Antibody Fv edits against an archaeal MazG nucleotide pyrophosphohydrolase

The Fv covered a largely acidic surface of MazG, made of the first helix, the loop after it and a few residues of a later helix. All structures and binding effects described here were computed, not measured.

Target sequence: MNDQQAAVADFVETYDLETPPEFRLLDLVSEVGELAKDANTSTEYGTEPEELALASDEIGDVLFATLALADSLDIDAEAALEEALEKYERRMDADETPGSAE

Starting Fv, numbered sequentially along each chain: VH: EVQLQQSGAELVKPGASVKLSCTASGFTVTKHAMHWVKQRPEQGLEWIGRISLRRGSIKYDPKFQGKATITADTSSNAAYLQLSSLTSEDTAVYFCARRSYGLAYWGQGTLVTVSS VL: DIVLTQSPASLAVSLGQRATISCRASESLIVFKEITLHWYQQKPGQPPKLLIYRVSNLQSGIPTRFSGSGSRTDFTLTINPVEADDVATYYCQQAGSPVVAFGGGTKLEIK

In silico complex, binder last:
Amino acid sequence: MNDQQAAVADFVETYDLETPPEFRLLDLVSEVGELAKDANTSTEYGTEPEELALASDEIGDVLFATLALADSLDIDAEAALEEALEKYERRMDADETPGSAE
Amino acid sequence: EVQLQQSGAELVKPGASVKLSCTASGFTVTKHAMHWVKQRPEQGLEWIGRISLRRGSIKYDPKFQGKATITADTSSNAAYLQLSSLTSEDTAVYFCARRSYGLAYWGQGTLVTVSS
Amino acid sequence: DIVLTQSPASLAVSLGQRATISCRASESLIVFKEITLHWYQQKPGQPPKLLIYRVSNLQSGIPTRFSGSGSRTDFTLTINPVEADDVATYYCQQAGSPVVAFGGGTKLEIK
Repeated sequence: MNDQQAAVADFVETYDLETPPEFRLLDLVSEVGELAKDANTSTEYGTEPEELALASDEIGDVLFATLALADSLDIDAEAALEEALEKYERRMDADETPGSAE
Repeated sequence: EVQLQQSGAELVKPGASVKLSCTASGFTVTKHAMHWVKQRPEQGLEWIGRISLRRGSIKYDPKFQGKATITADTSSNAAYLQLSSLTSEDTAVYFCARRSYGLAYWGQGTLVTVSS
Repeated sequence: DIVLTQSPASLAVSLGQRATISCRASESLIVFKEITLHWYQQKPGQPPKLLIYRVSNLQSGIPTRFSGSGSRTDFTLTINPVEADDVATYYCQQAGSPVVAFGGGTKLEIK
């Protein structure tokens, strides 16, 4: 478990914020939705794409929700990310080699 | 079912130390924080602190720093409260508790009486 | 540190009537998206018993005549109707700071 996940878990325990995983998932969906809303508002619903503005605390809220969900499921988020990156690299290697090898 | 069984009453002299135990069943102390609460005769509830083996952390109310030491042991599935340098102010019932939402599970309490 | 002040210290209520117990926090108890204010009942010689968690959620097995409400710093436990089994001391408790605290308690009696 990484230092960031441990910090989130400690915060949850300290303030009695333990929550079942299904509600942690809903929290994550809500945080992503708020991020999407701010993206739409700051870009005037796509008409000013260069004006995209997202606050770092909004990214932090999504990260918090993700790590809290992982912790509630006893998932090591760092290991899960590493597995995902290894998967993406295998897919990229397959995409780069199919035509060259065959 | 979740149960917390506490050790028996203690009669101790001023200046001594005492160690109280709280044995858990229906869950493991590695999965849930264990809390300790003090109640003096005819008085309210005072939170002493908690131990979380899952997080490797121990927190105390500052007024119990140096008075109370909370430990836990996975092999006995128990939490412990040690009280040092006992005075008459330490005469109280001591409860252990486990959180779910709020402190949902409580031990029966252990009376500690400090008298000369 | 967050101080909880309960009022009244004692309360006498007729059977069948409504009892209202107040708990006020010295600071807001909002942490993240929750308010971690809980209510407990304690009868003599027994450990406390959780009644209400996070302001208004009824603990499993607790009768619906117990209810909680409030926001930020001001919280209320309501018992309606009061029954003889409700003679006890009631405590609020907060986890809105790293140091947990209980209120001073409110004794409920039947008059």

Initially, the VH loops reached target A9, E13, T14, D16 and D71, while the VL loops met target F11, F64 and the stretch from T14 to E18. This design was the first reference, and each mutant was built from and compared with the reference then current.

VH R55->L with VH R99->Q was expected to enhance affinity greatly. In CDR-H2, L55 gave up a salt bridge to target D71 but lay against A9, D10 and E13. In CDR-H3, Q99 kept the hydrogen bond to the target E13 backbone and lost the salt bridge to D16. A closer fit may have outweighed the lost charges, though neither edit was tested alone. This became the reference.

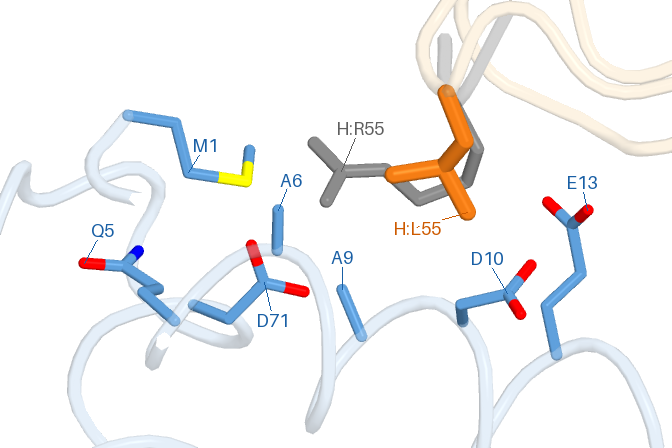
VH R55->L near target A9, D10, E13 and D71, with the old side chain gray, the new one orange and target residues blue. These views use one predicted model apiece and draw its polar contacts as dashes; the text goes by what most predictions agree on, which may be fewer bonds.

VH L55->K with VH S57->T was expected to reduce affinity. Lysine touched target D10 but left A9 and E13, and formed no salt bridge in return. T57, like the serine, stayed at the margin. Poorer coverage of the helix was the likely cost.

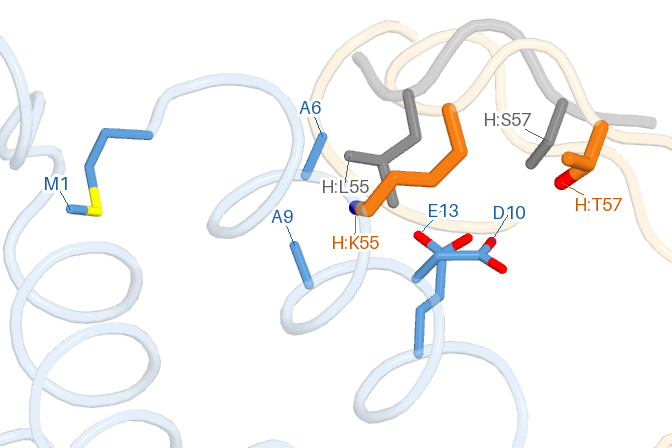
VH L55->K and S57->T near target A9, D10 and E13.

For VL G96->D, the expectation was reduced affinity. Both residues only grazed target Y15 from CDR-L3, but VL V31 lost contact with target F11. Aspartate may have strained the loop or been repelled by the acidic surface.

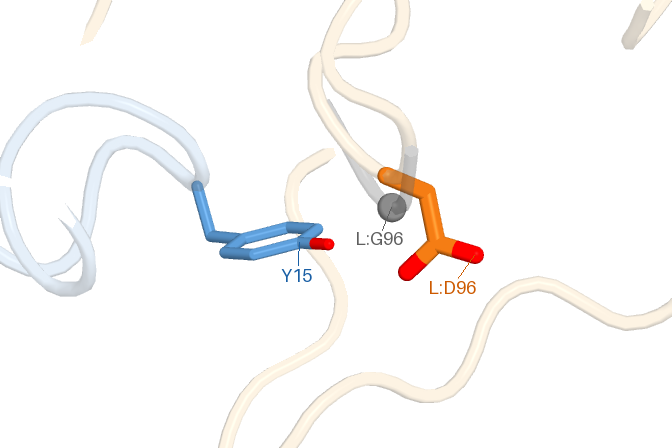
VL G96->D beside target Y15.

Combining VH Q99->H and VL S97->T was expected to reduce affinity. Histidine hydrogen-bonded to target D16 and E18 instead of the E13 backbone, and the backbone of VH G102 lost its bond to D16. T97 remained peripheral. The new bonds apparently did not make up for the old.

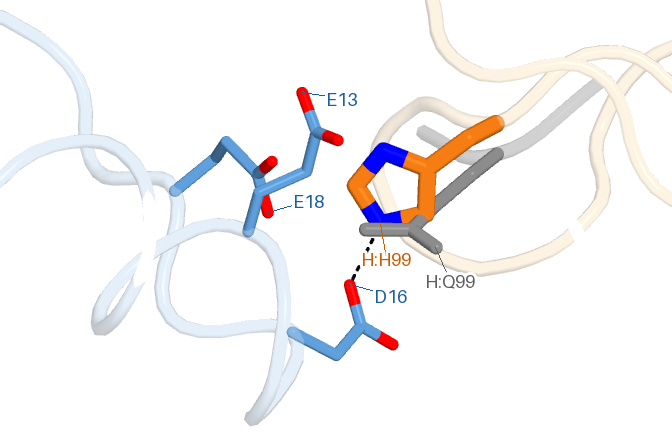
VH Q99->H with target E13, D16 and E18.

VH Q99->H, VL R54->I and VL P98->R together were expected to reduce affinity sharply. The mutant could not be placed reliably on the target, so its contacts were unknown. In the reference, VL R54 in CDR-L2 had bonded to the backbone of target D16 and E18, which an isoleucine side chain cannot do, and VL P98 had rested on target T14 and Y15.

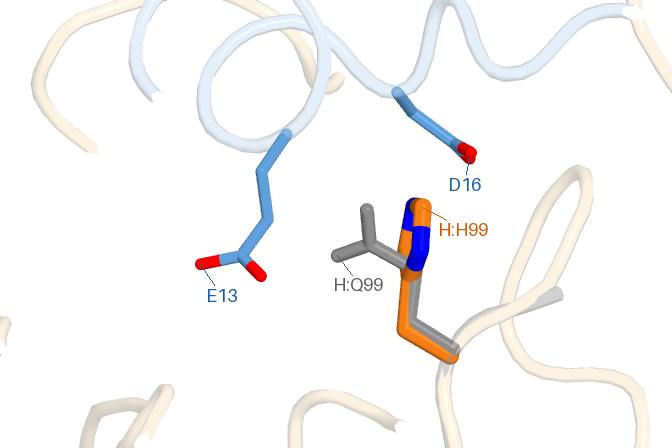
VH Q99->H laid onto the reference pose, near target E13 and D16.

The pair VH S52->E and VL S97->L was expected to reduce affinity. S52 in CDR-H2 had hydrogen-bonded to target E13, whereas glutamate put a negative charge beside that carboxylate, and VH L55 lost contact with it. Since L97 hardly met the target, repulsion was the likelier cause.

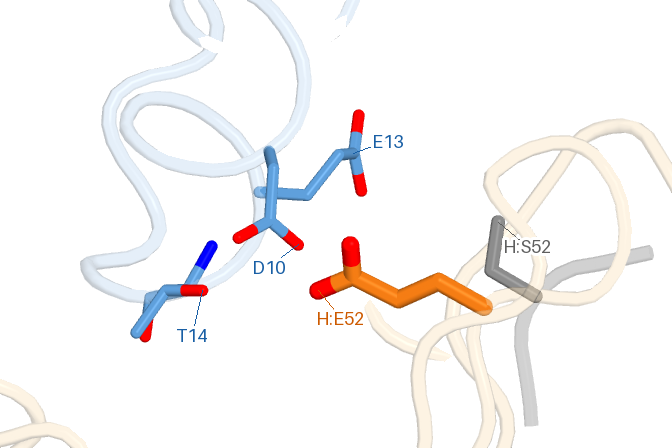
VH S52->E near target D10, E13 and T14.

Reduced affinity was expected from VH A33->Y. The CDR-H1 tyrosine still touched target E13 and added hydrogen bonds to D10 and T14. However, VH S52 lost its bond to E13, and VH K31 its salt bridge to target D74, suggesting that the ring was too bulky for this spot.

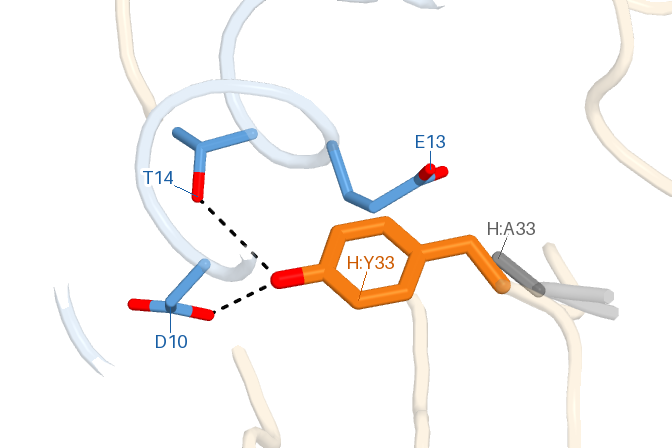
VH A33->Y with target D10, E13 and T14.

VL F32->L was expected to enhance affinity. Leucine in CDR-L1 kept the contacts with target F11 and F64 and also reached L17, although VL K33 lost its salt bridge to target E31. The branched side chain probably fitted this hydrophobic cluster better than a flat ring. The mutant became the reference.

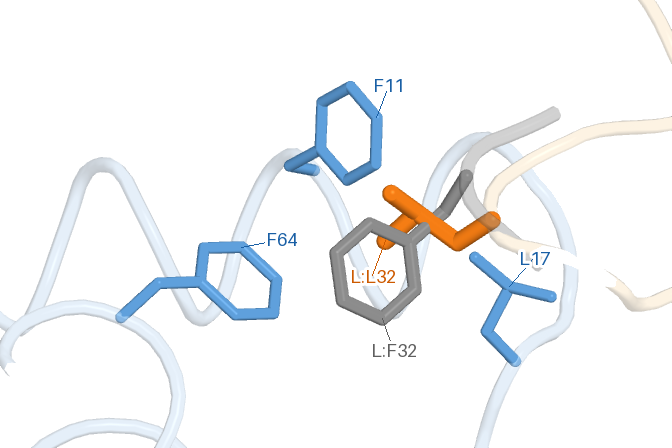
VL F32->L among target F11, L17 and F64.

With VH R50->Y and VH Y101->E, affinity was expected to be greatly reduced. R50 had lain against target T14, and Y101 against E18. The Fv now took a different pose, with Y50 faintly touching target E78 and A79, and E101 forming a salt bridge to R90. Either edit could have disfavored the original site.

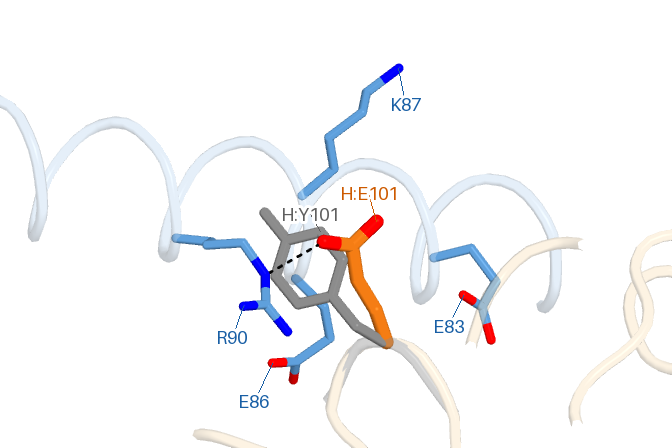
VH Y101->E near target E86, K87 and R90, with the reference Fv laid onto the new pose.

The mutant carrying VH L55->V, VH G102->A and VL T36->L was expected to reduce affinity. The shorter valine kept target A9 and D10 but no longer reached M1 or E13. A102 preserved the backbone bond to target D16. L36 touched target Y15 and L17 but lacked threonine's hydrogen bond to the Y15 backbone. Either loss could have mattered.

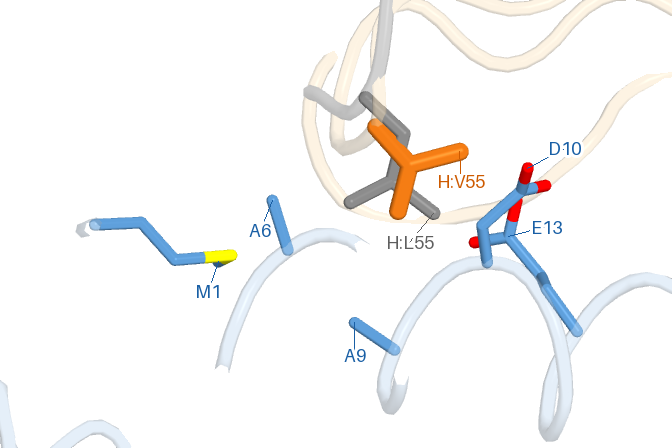
VH L55->V near target M1, A9, D10 and E13.

On its own, VH L55->Y was expected to reduce affinity. Tyrosine retained target A9, D10 and E13 and hydrogen-bonded to D71, but lost M1, while VH Y101 lost target E18. Leucine's shape seemed to matter more than an added polar bond.

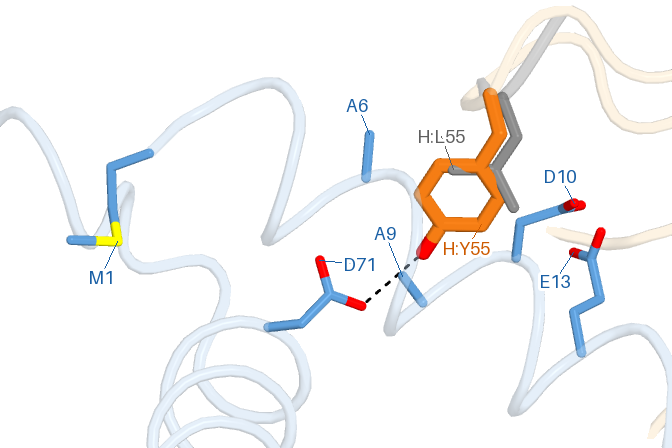
VH L55->Y with target M1, A9, D10, E13 and D71.

VH S52->P, VH L55->F and VL A95->T were jointly expected to reduce affinity. Proline could not keep the hydrogen bond to target E13, and F55 found no lasting contact. T95 gained a bond to the target Y15 backbone and touched D16, but the CDR-H2 losses probably dominated.

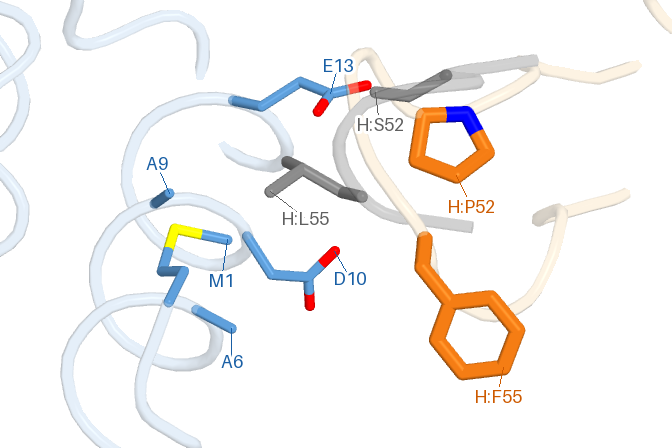
VH L55->F and S52->P near target M1, A9, D10 and E13.

VL V31->A with VL R54->P was expected to reduce affinity substantially. Alanine left target F11 and Y15 and touched L17 instead. Proline lost arginine's bonds to the target D16 and E18 backbone and its contact with L17. New contacts from VH Q99 and Y101 apparently could not compensate.

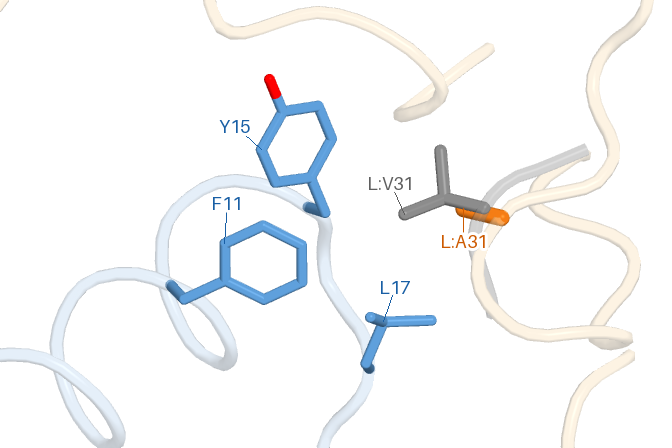
VL V31->A near target F11, Y15 and L17.

For VL S97->K plus VL P98->I, affinity was expected to be reduced. K97 stayed on the fringe, while I98 kept target T14 but lost Y15, and VH Y101 lost target E18. Proline may have both covered Y15 and held CDR-L3 in shape.

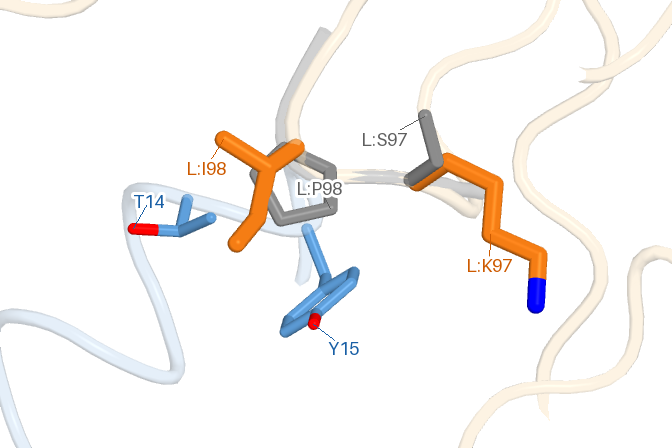
VL P98->I and S97->K beside target T14 and Y15.

VH S57->K, VL V31->A and VL R54->L were expected to reduce affinity markedly. K57 gained a salt bridge to target D10, but A31 lost target F11, and VL L54 merely brushed D16. Every mutant lacking VL R54 had fared much worse, pointing to its backbone bonds, though other edits always accompanied it.

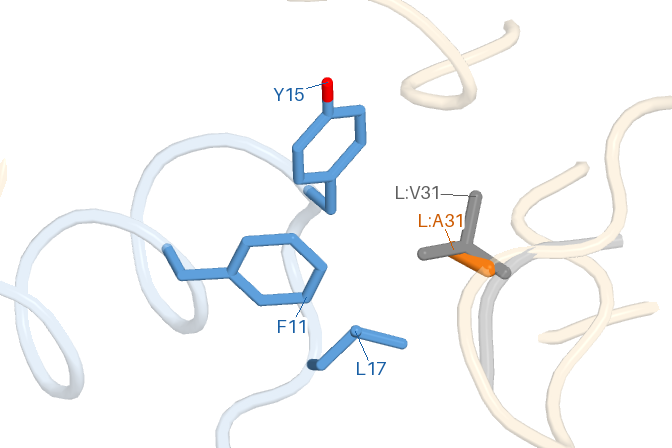
VL V31->A with target F11, Y15 and L17.

The combination of VH A33->V, VH S57->T and VL A95->Q was expected to enhance affinity. V33 kept the contact with target E13, T57 stayed marginal, and VH R54 gained a salt bridge to E13. Where alanine in CDR-L3 had scarcely reached the target, Q95 hydrogen-bonded to the backbone of E13 and T14 and lay against Y15 and D16. Its long, neutral amide plausibly suited the helix end, but its share was not isolated. All three edits entered the reference.

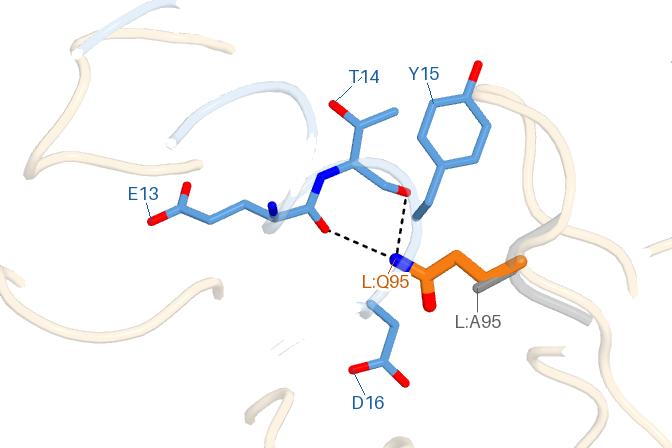
VL A95->Q with target E13, T14, Y15 and D16.

VH S52->E with VH S100->I was expected to reduce affinity strongly. Glutamate again replaced a hydrogen bond to target E13 with like charges, and VH L55 again lost that residue. S100 had only skimmed target E18, and isoleucine made no stable contact, so repulsion probably contributed more.

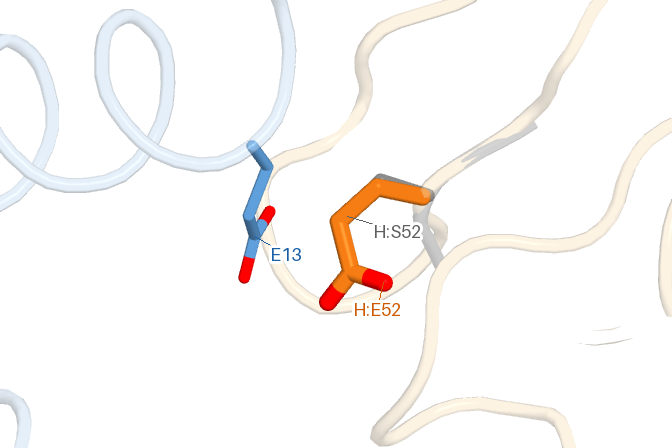
VH S52->E beside target E13.

The best design carried VH A33->V, R55->L, S57->T and R99->Q, with VL F32->L and A95->Q. It was expected to have much higher affinity than the start, with moderate confidence in the modelled interface.

Final Fv: VH: EVQLQQSGAELVKPGASVKLSCTASGFTVTKHVMHWVKQRPEQGLEWIGRISLRLGTIKYDPKFQGKATITADTSSNAAYLQLSSLTSEDTAVYFCARQSYGLAYWGQGTLVTVSS VL: DIVLTQSPASLAVSLGQRATISCRASESLIVLKEITLHWYQQKPGQPPKLLIYRVSNLQSGIPTRFSGSGSRTDFTLTINPVEADDVATYYCQQQGSPVVAFGGGTKLEIK

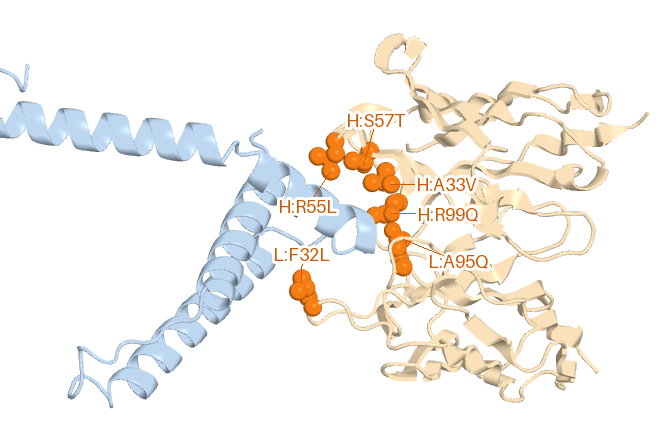
The final complex, with the target pale blue, the Fv pale orange and changed side chains as orange spheres.

Overall, the predictions favored medium-sized aliphatic side chains at the nonpolar contacts: leucine at VH 55 over target M1, A9, D10 and E13, and leucine at VL 32 with valine at VL 31 against target F11, Y15, L17 and F64. Around target E13 to E18, they favored hydrogen-bond donors, namely glutamine at VH 99 and VL 95, threonine at VL 36 and arginine at VL 54 for the backbone, and serine at VH 52 for the E13 side chain. They also favored keeping VH R50, VH Y101 and VL P98. Many of these preferences rested on combined edits.

The predictions disfavored acids at VH 52 and VL 96, tyrosine at VH 33, aromatic rings at VH 55 and loss of VL R54. Despite the target's acidity, an added salt bridge or hydrogen bond was no guarantee of higher predicted affinity when existing contacts were given up.